The target is an SPW repeat-containing integral membrane domain-containing protein from Actinomycetota.

Target sequence: MATRVIPTQVHAVLDYVTGGALVAAPRLLGMHGTTAGKVLDLAGGIATAQSLLTDYELGLVKVIPMRTHLTLDAASGALVAASPWLFGFAGNGRRYWLPHVLVGTTEILAAALTKSR

Starting binder: PPPPPPPEEAEEALEALDLLERIMRRNQYIMLDLYEDDPPARAFIRAFYRAAEAAFDLARRQL

This is the structural model for those sequences.
Amino acid sequence: MATRVIPTQVHAVLDYVTGGALVAAPRLLGMHGTTAGKVLDLAGGIATAQSLLTDYELGLVKVIPMRTHLTLDAASGALVAASPWLFGFAGNGRRYWLPHVLVGTTEILAAALTKSR
Amino acid sequence: PPPPPPPEEAEEALEALDLLERIMRRNQYIMLDLYEDDPPARAFIRAFYRAAEAAFDLARRQL
């Protein structure tokens, strides 16, 4: 069965870059202490923890199979992308929903395009 | 070490990398426009997307 996939090593690098960026984003994008910022902090922390626990090139403990990691990425991405409307902060301005939609949809796409093995 | 992917598989991976990179570049422009008046936010946005570009460049060298 042929797969059209991005290498897992590339996905791993992007995971840590994105996780760090999400943890930093609330302060640097001006939403620290808000619900929107807390969603990004939580997502970044969870993503970093998942990467450390995943069985791929940059994982440390390697207890999560890559297939499970990608599923969690897609679910997390969908939740982050929907969070402005789920938690009701979309009306606070474009700066409060665009980052969430952009990172969430990108995370879903990356999960769909990455090798599961 | 695992063998390099077959040529067809490598071509598909390159196409997927190109698609994702185009989407991320568009997202970078959207974010920069959103924070037009905030130099520290723009610096953060540029740094994030520069790190992502480095990962894509590394990936292409393996294919």
């Amino acid at each position: 069965m042929a797969t059209r996939v991005i290498p897992t090593q590339v996905h791993a690098v992007l995971d840590y870059v994105t996780g760090g960026a999400l943890v930093a984003a609330p302060r640097l994008l001006g939403m620290h202490g808000t619900t929107a910022g807390k969603v990004l902090d939580l997502a970044g922390g969870i993503a970093t923890a998942q990467s450390l626990l995943t069985d791929y090139e940059l994982g440390l403990v390697k207890v999560i199979p890559m297939r499970t990691h990608l599923t969690l990425d897609a679910a997390s991405g969908a939740l982050v992308a929907a969070s402005p409307w789920l938690f009701g902060f979309a009306g606070n301005g474009r700066r409060y929903w665009l980052p969430h939609v952009l990172v969430g949809t990108t995370e879903i796409l990356a999960a769909a395009l990455t090798k599961s093995r | 070490p695992p063998p390099p992917p077959p040529p067809e598989e490598a071509e598909e991976a390159l196409e997927a990398l190109d698609l994702l990179e185009r989407i991320m570049r568009r997202n970078q422009y959207i974010m920069l426009d959103l924070y037009e008046d905030d130099p520290p936010a723009r610096a953060f946005i540029r740094a994030f997307y520069r790190a992502a570009e480095a990962a894509f460049d590394l990936a292409r060298r393996q294919l």

All structures and binding effects here are model predictions, and experiments might show something different.

The first trial applied L20F + F44S + A51I to the starting binder. L20, in its first helix, had packed against the target's L109 and A110. In its second helix, F44 had covered the target's A21, A24, A25, L28 and L29, and A51 had touched V17. Predicted binding was weaker, and the starting design was retained. The variant could not be placed reliably on the target. Exchanging a broad aromatic ring for a small, polar serine was a plausible cause, although the three replacements could not be judged separately.

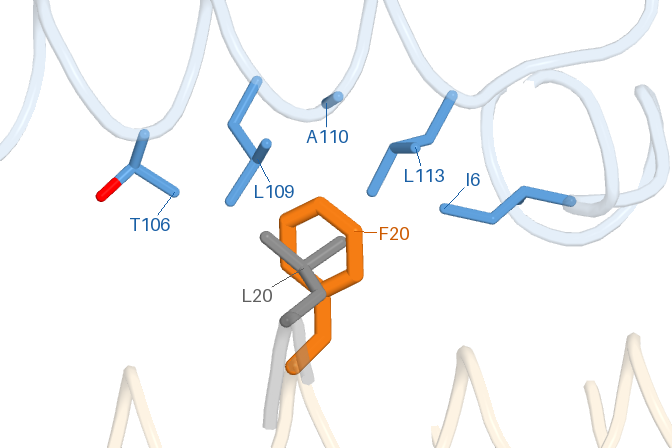
L20F is shown near the target's I6, T106, L109, A110 and L113, with the old side chain in gray, the new one in orange and target residues in blue. In every panel, a dashed line is a polar contact in that particular model; the description keeps to bonds found in a majority of the models.

The second trial, N27G, changed a binder asparagine that rested on the target's L102 and hydrogen-bonded to T106. The result was a predicted loss, with no dependable model of the complex. Glycine has no side chain to supply either contact, and its flexibility may also have loosened the first helix.

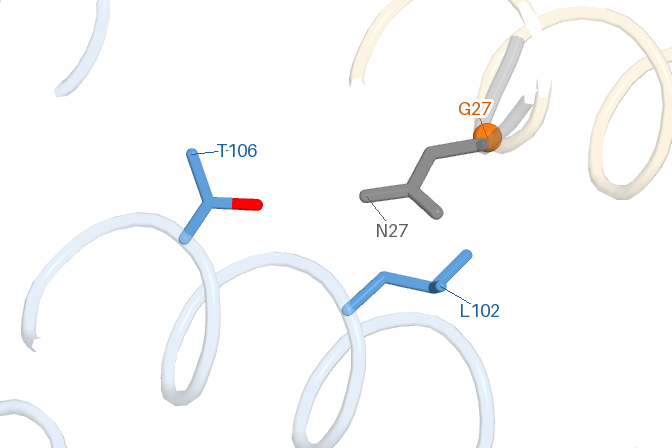
N27G is shown with the target's L102 and T106.

Next came A13Y, at a binder alanine that touched the target's V5. Binding was predicted to weaken, and the variant's position on the target was uncertain. Alanine lets a helix lie very close to its partner, so the much larger tyrosine may have had too little room.

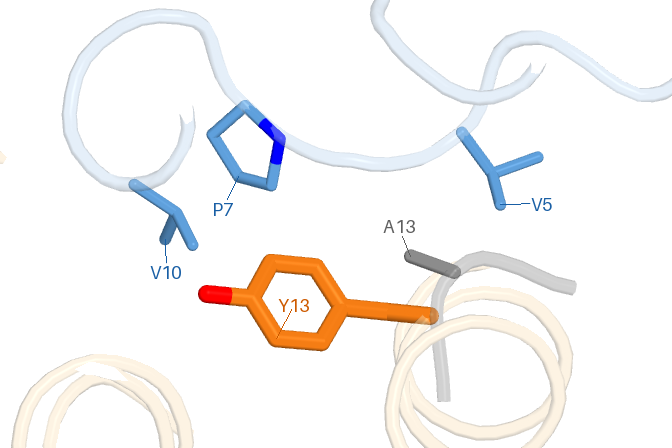
A13Y is shown beside the target's V5, P7 and V10.

The fourth trial made the single replacement F44D, at the binder ring that spanned the target's surface from A21 to L29. This gave a predicted loss and no well-defined complex. Alanines and leucines offer a carboxylate nothing in return for the water it sheds on burial. Aspartate probably introduced that cost while leaving much of the nonpolar patch uncovered.

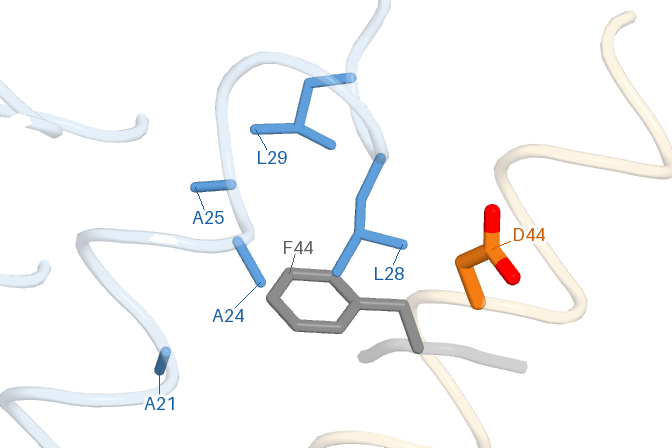
F44D is shown against the target's A21, A24, A25, L28 and L29.

The fifth trial combined A13G + L34N + F48M. Besides the contact of binder A13 with target V5, these involved L34, which packed on the target's R94, R95 and L98 and made a backbone hydrogen bond to R95, and F48, which lay over the target's V17, T18 and A21. Predicted binding fell below that of the starting design, and no reliable arrangement emerged. Each replacement reduced the nonpolar surface available for packing, so any or all of them could have contributed.

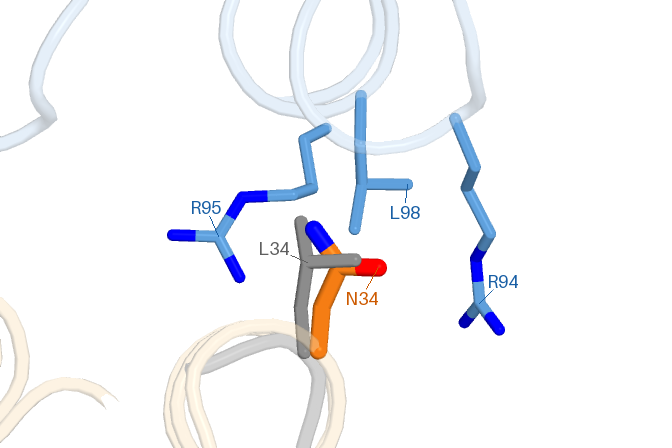
L34N is shown with the target's R94, R95 and L98.

In the sixth trial, A13K + L34I revisited the binder residues facing the target's V5 and its R94, R95 and L98. A predicted loss followed, leaving the starting binder as the best design so far. The bound position was again unresolved. Lysine is long and charged for a site beside valine, while isoleucine branches nearer the backbone than leucine and may have fitted differently. Binder position 13 had now been made larger, smaller and charged without benefit, although only tyrosine had been tested alone.

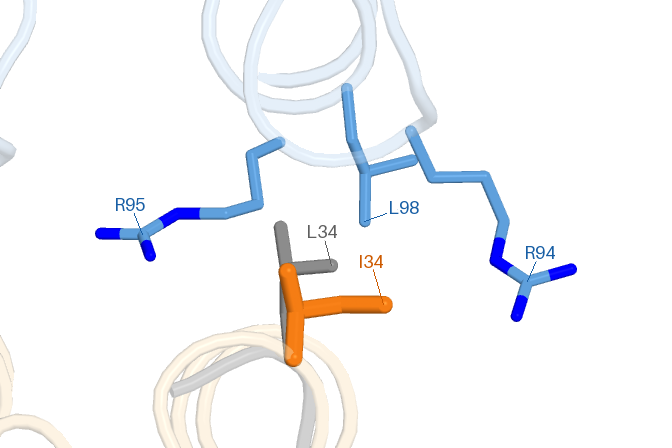
L34I is shown next to the target's R94, R95 and L98.

The seventh trial introduced F48Y + L58R into the binder's second helix. F48 had packed on the target's V17, T18 and A21, whereas L58 had no consistent contact. The pair produced a predicted gain and became the best design so far. Y48 preserved the ring's packing and added a hydrogen bond to the target's T18, while R58 made no steady contact. Tyrosine plausibly suited this patch because it offers both a nonpolar face and a hydroxyl that can pair with threonine. A contribution from R58 could not be excluded.

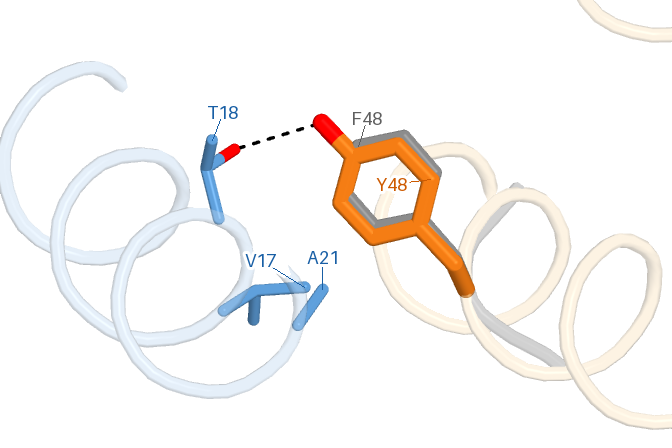
F48Y is shown with the target's V17, T18 and A21.

On that background, the eighth trial added L19F + L20F + I30M. Binder L19 had touched the target's M1, L20 had touched L109 and A110, and I30 had touched L98 and L102. Predicted binding was stronger, and all three replacements were carried forward. F19 reached the target's L109 as well as M1, and F20 extended its packing to L14, T106 and L113. M30 kept the contacts of the isoleucine, and the neighboring binder M31 gained one with the target's L98.

The larger rings probably covered this mostly nonpolar surface more completely, though no single replacement could be given the credit. L20F had also been part of the first trial, which suggested that its companions there had caused the loss. A replacement can be discarded with a weaker combination and still belong in a stronger one.

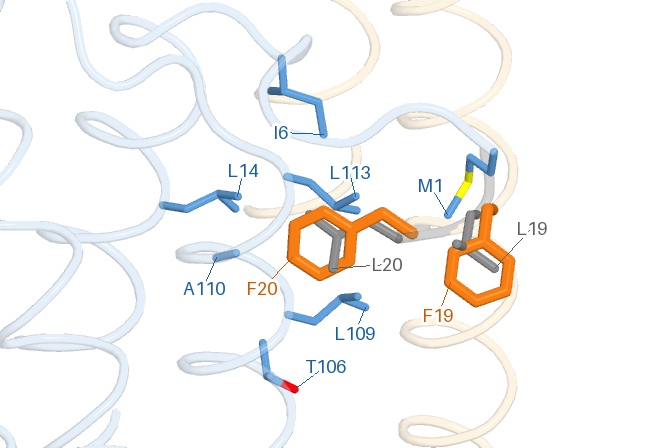
L20F and L19F are shown among the target's M1, I6, L14, T106, L109, A110 and L113.

The ninth trial tested E9M + E12F + R58N. In the best design so far, binder E9 formed a salt bridge with the target's K115, E12 lay against A2, and R58 only grazed Q9. The predicted loss was large, and the replacements were dropped. No trustworthy complex was obtained. Methionine could not maintain the salt bridge, and phenylalanine may have crowded the start of the target chain. Adding nonpolar surface was evidently not enough by itself.

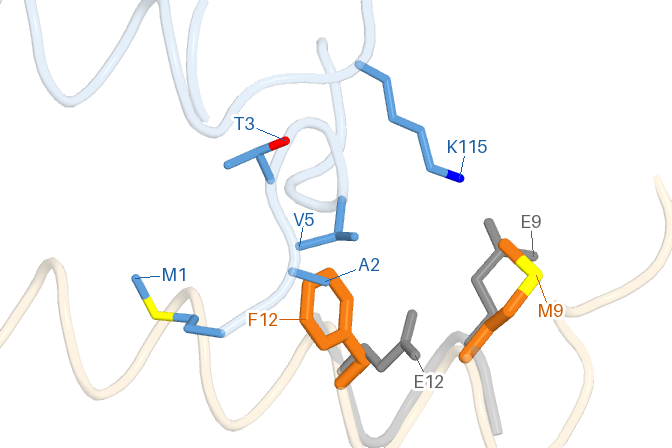
E12F and E9M are shown with the variant laid onto the earlier design's pose, near the target's M1, A2, T3, V5 and K115.

The tenth trial, A16L + L17P, altered two adjacent binder residues that both packed on the target's I6. Predicted binding was far weaker, with no settled placement of the binder. Proline lacks the backbone hydrogen needed to continue a helix and probably distorted this one. The bulk of leucine at position 16 may have added a clash.

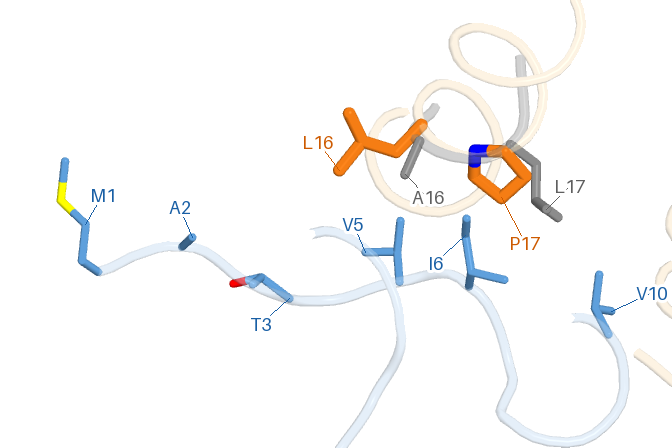
A16L and L17P are shown near the target's M1, A2, T3, V5, I6 and V10.

The eleventh trial made the replacement I45V, where the binder's isoleucine packed on the target's L29. It brought a predicted loss and was set aside. The valine scarcely reached L29. Binder Y35 also lost its hydrogen bond to the backbone of that residue, and binder M31 lost contact with the target's L98, although a salt bridge appeared between binder D33 and target R94. Removing a single methylene group seemed to have loosened the surrounding fit by more than the new charge pair could offset.

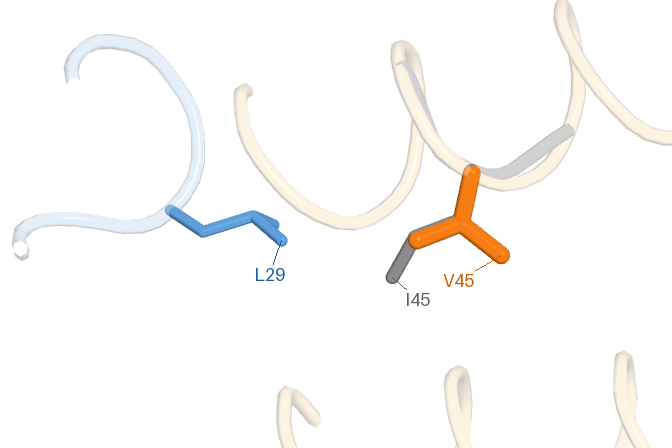
I45V is shown beside the target's L29.

The twelfth trial brought together M31E + L34R + F44I. Binder M31 had packed on the target's L98, P99 and L102, L34 on R94, R95 and L98, and F44 on the patch from A21 to L29. Binding was predicted to be much weaker, and the complex could not be modelled with confidence. Glutamate would have put a charge against nonpolar residues, arginine would have faced two target arginines, and isoleucine would have covered less than the ring did. Their shares were unknown, but every variant that altered binder L34 or F44 had given a predicted loss.

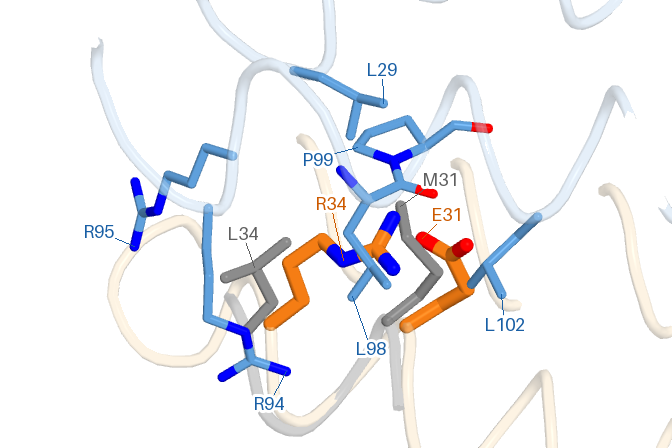
L34R and M31E are shown with the variant laid onto the earlier design's pose, near the target's L29, R94, R95, L98, P99 and L102.

In the thirteenth trial, F56M + L63E changed a binder ring that packed on the target's L14 and a terminal leucine with no regular contact. The outcome was a large predicted loss. M56 no longer packed on L14 and only brushed the target's V10, while E63 lightly touched P7. Contacts also disappeared along the binder's first helix, between E12 and target A2, A16 and target I6, and M31 and target L98. The ring may have helped seat the whole binder, although the effect of the new terminal charge could not be separated out.

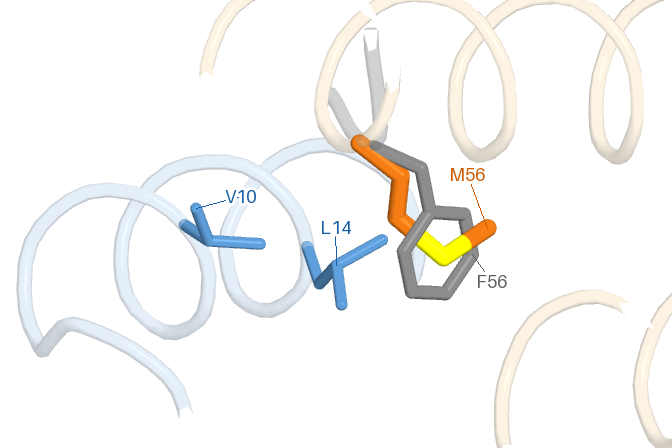
F56M is shown with the target's V10 and L14.

The fourteenth trial, R50G, concerned an arginine in the binder's second helix that had no lasting contact with the target. This yielded a predicted gain, and the variant became the best design so far. G50 made no steady contact either, and binder A55 lost a contact with the target's L14. The contacts did not explain the gain, and since glycine usually destabilizes a helix, the result offered no general rule.

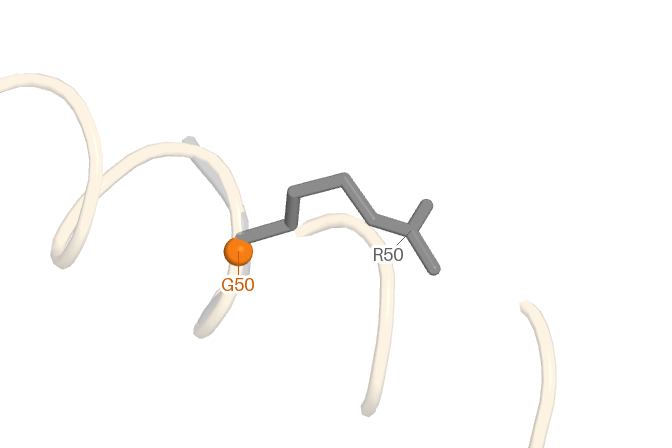
R50G is shown with no target residue close enough to be drawn.

With G50 in place, the fifteenth trial made L17V at the binder leucine touching the target's I6. Predicted binding weakened, so leucine was kept. The valine had no consistent target contact, and the hydrogen bond from binder N27 to target T106 disappeared, although binder A55 regained its contact with the target's L14. Valine was probably too short to reach I6, and its lower preference for helices may have contributed.

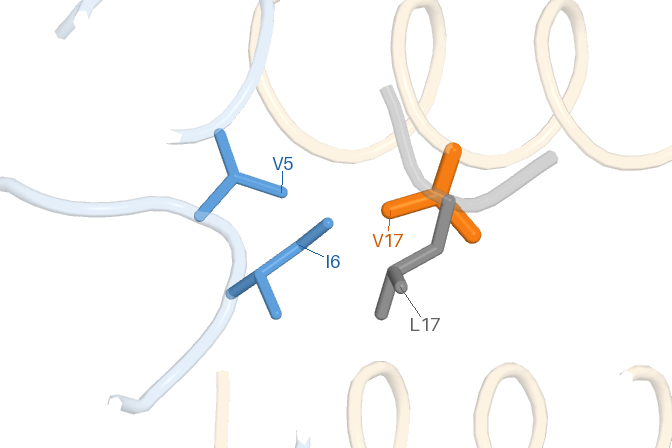
L17V is shown near the target's V5 and I6.

The sixteenth trial paired L17R + A55F, at binder residues that packed on the target's I6 and V13, respectively. A large predicted loss resulted, and the binder had no clear position on the target. Arginine had the length that valine lacked, but its charge was poorly suited to an isoleucine neighbor. Phenylalanine may also have been too bulky for the space that alanine occupied.

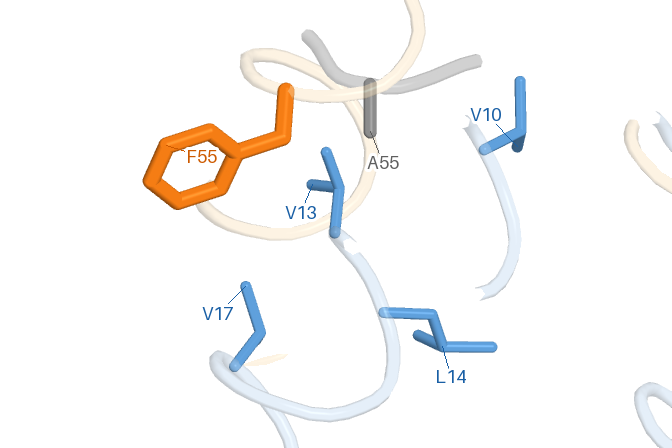
A55F is shown against the target's V10, V13, L14 and V17.

The seventeenth trial was F20S + Q62Y. Binder F20 had packed on the target's L14, T106, L109, A110 and L113, whereas Q62 made only a glancing contact with Q9. Predicted binding dropped sharply, and no credible complex was found. Serine would have left a broad, mostly nonpolar site unfilled. That was the likelier cause, in keeping with the wide contacts of F20 in the eighth trial, though Q62Y was never tested alone.

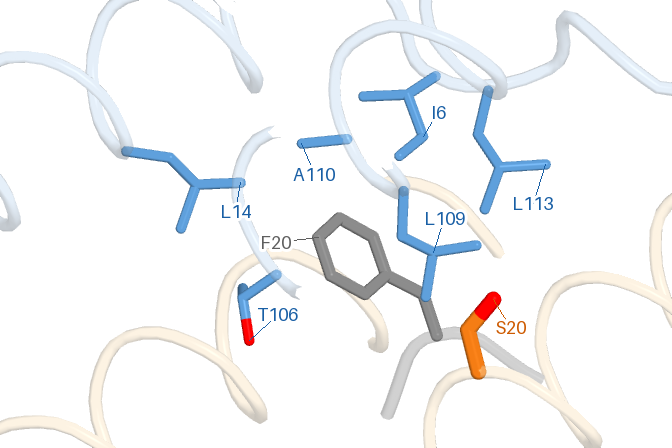
F20S is shown among the target's I6, L14, T106, L109, A110 and L113.

The best design overall came from the fourteenth trial and carried L19F + L20F + I30M + F48Y + R50G + L58R. Its predicted binding was far stronger than that of the starting binder, and its interface was modelled with confidence.

Final binder: PPPPPPPEEAEEALEALDFFERIMRRNQYMMLDLYEDDPPARAFIRAYYGAAEAAFDRARRQL

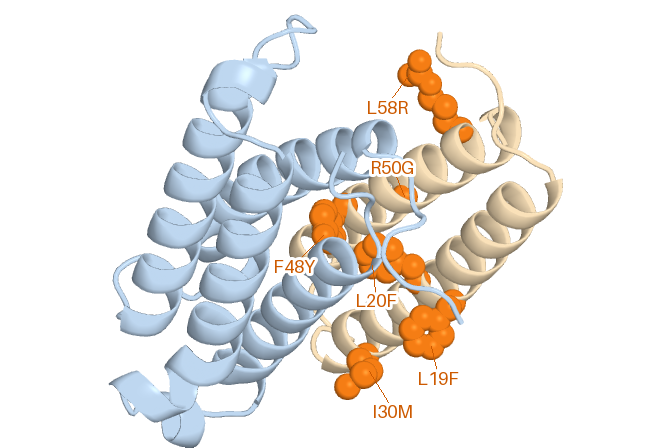
The whole final complex is shown with the target in pale blue, the binder in pale orange and the side chains that differ from the start as orange spheres.

For this target, the predictions favored two binder helices presenting a closely fitted, largely nonpolar face. Aromatic side chains suited the broad patches: binder F19 and F20 around the target's L109, F44 over A21 to L29, Y48 over V17, T18 and A21, and F56 against L14. Binder L17 and I45 needed their full length to reach the target's I6 and L29, while M30, M31 and L34 supplied nonpolar packing around L98. Alanine appeared best suited to binder positions 13, 16 and 55, although the evidence for the latter two came only from combined replacements.

The favored polar groups had specific partners: binder N27 with target T106, Y48 with T18, Y35 with the backbone of L29, and E9 and D33 with K115 and R94. The predictions argued against shrinking the aromatic anchors, crowding the alanine sites, removing the side chain of binder N27 or putting proline within a binding helix. They also disfavored placing charges against the target's nonpolar patches or a positive side chain beside its R94 and R95.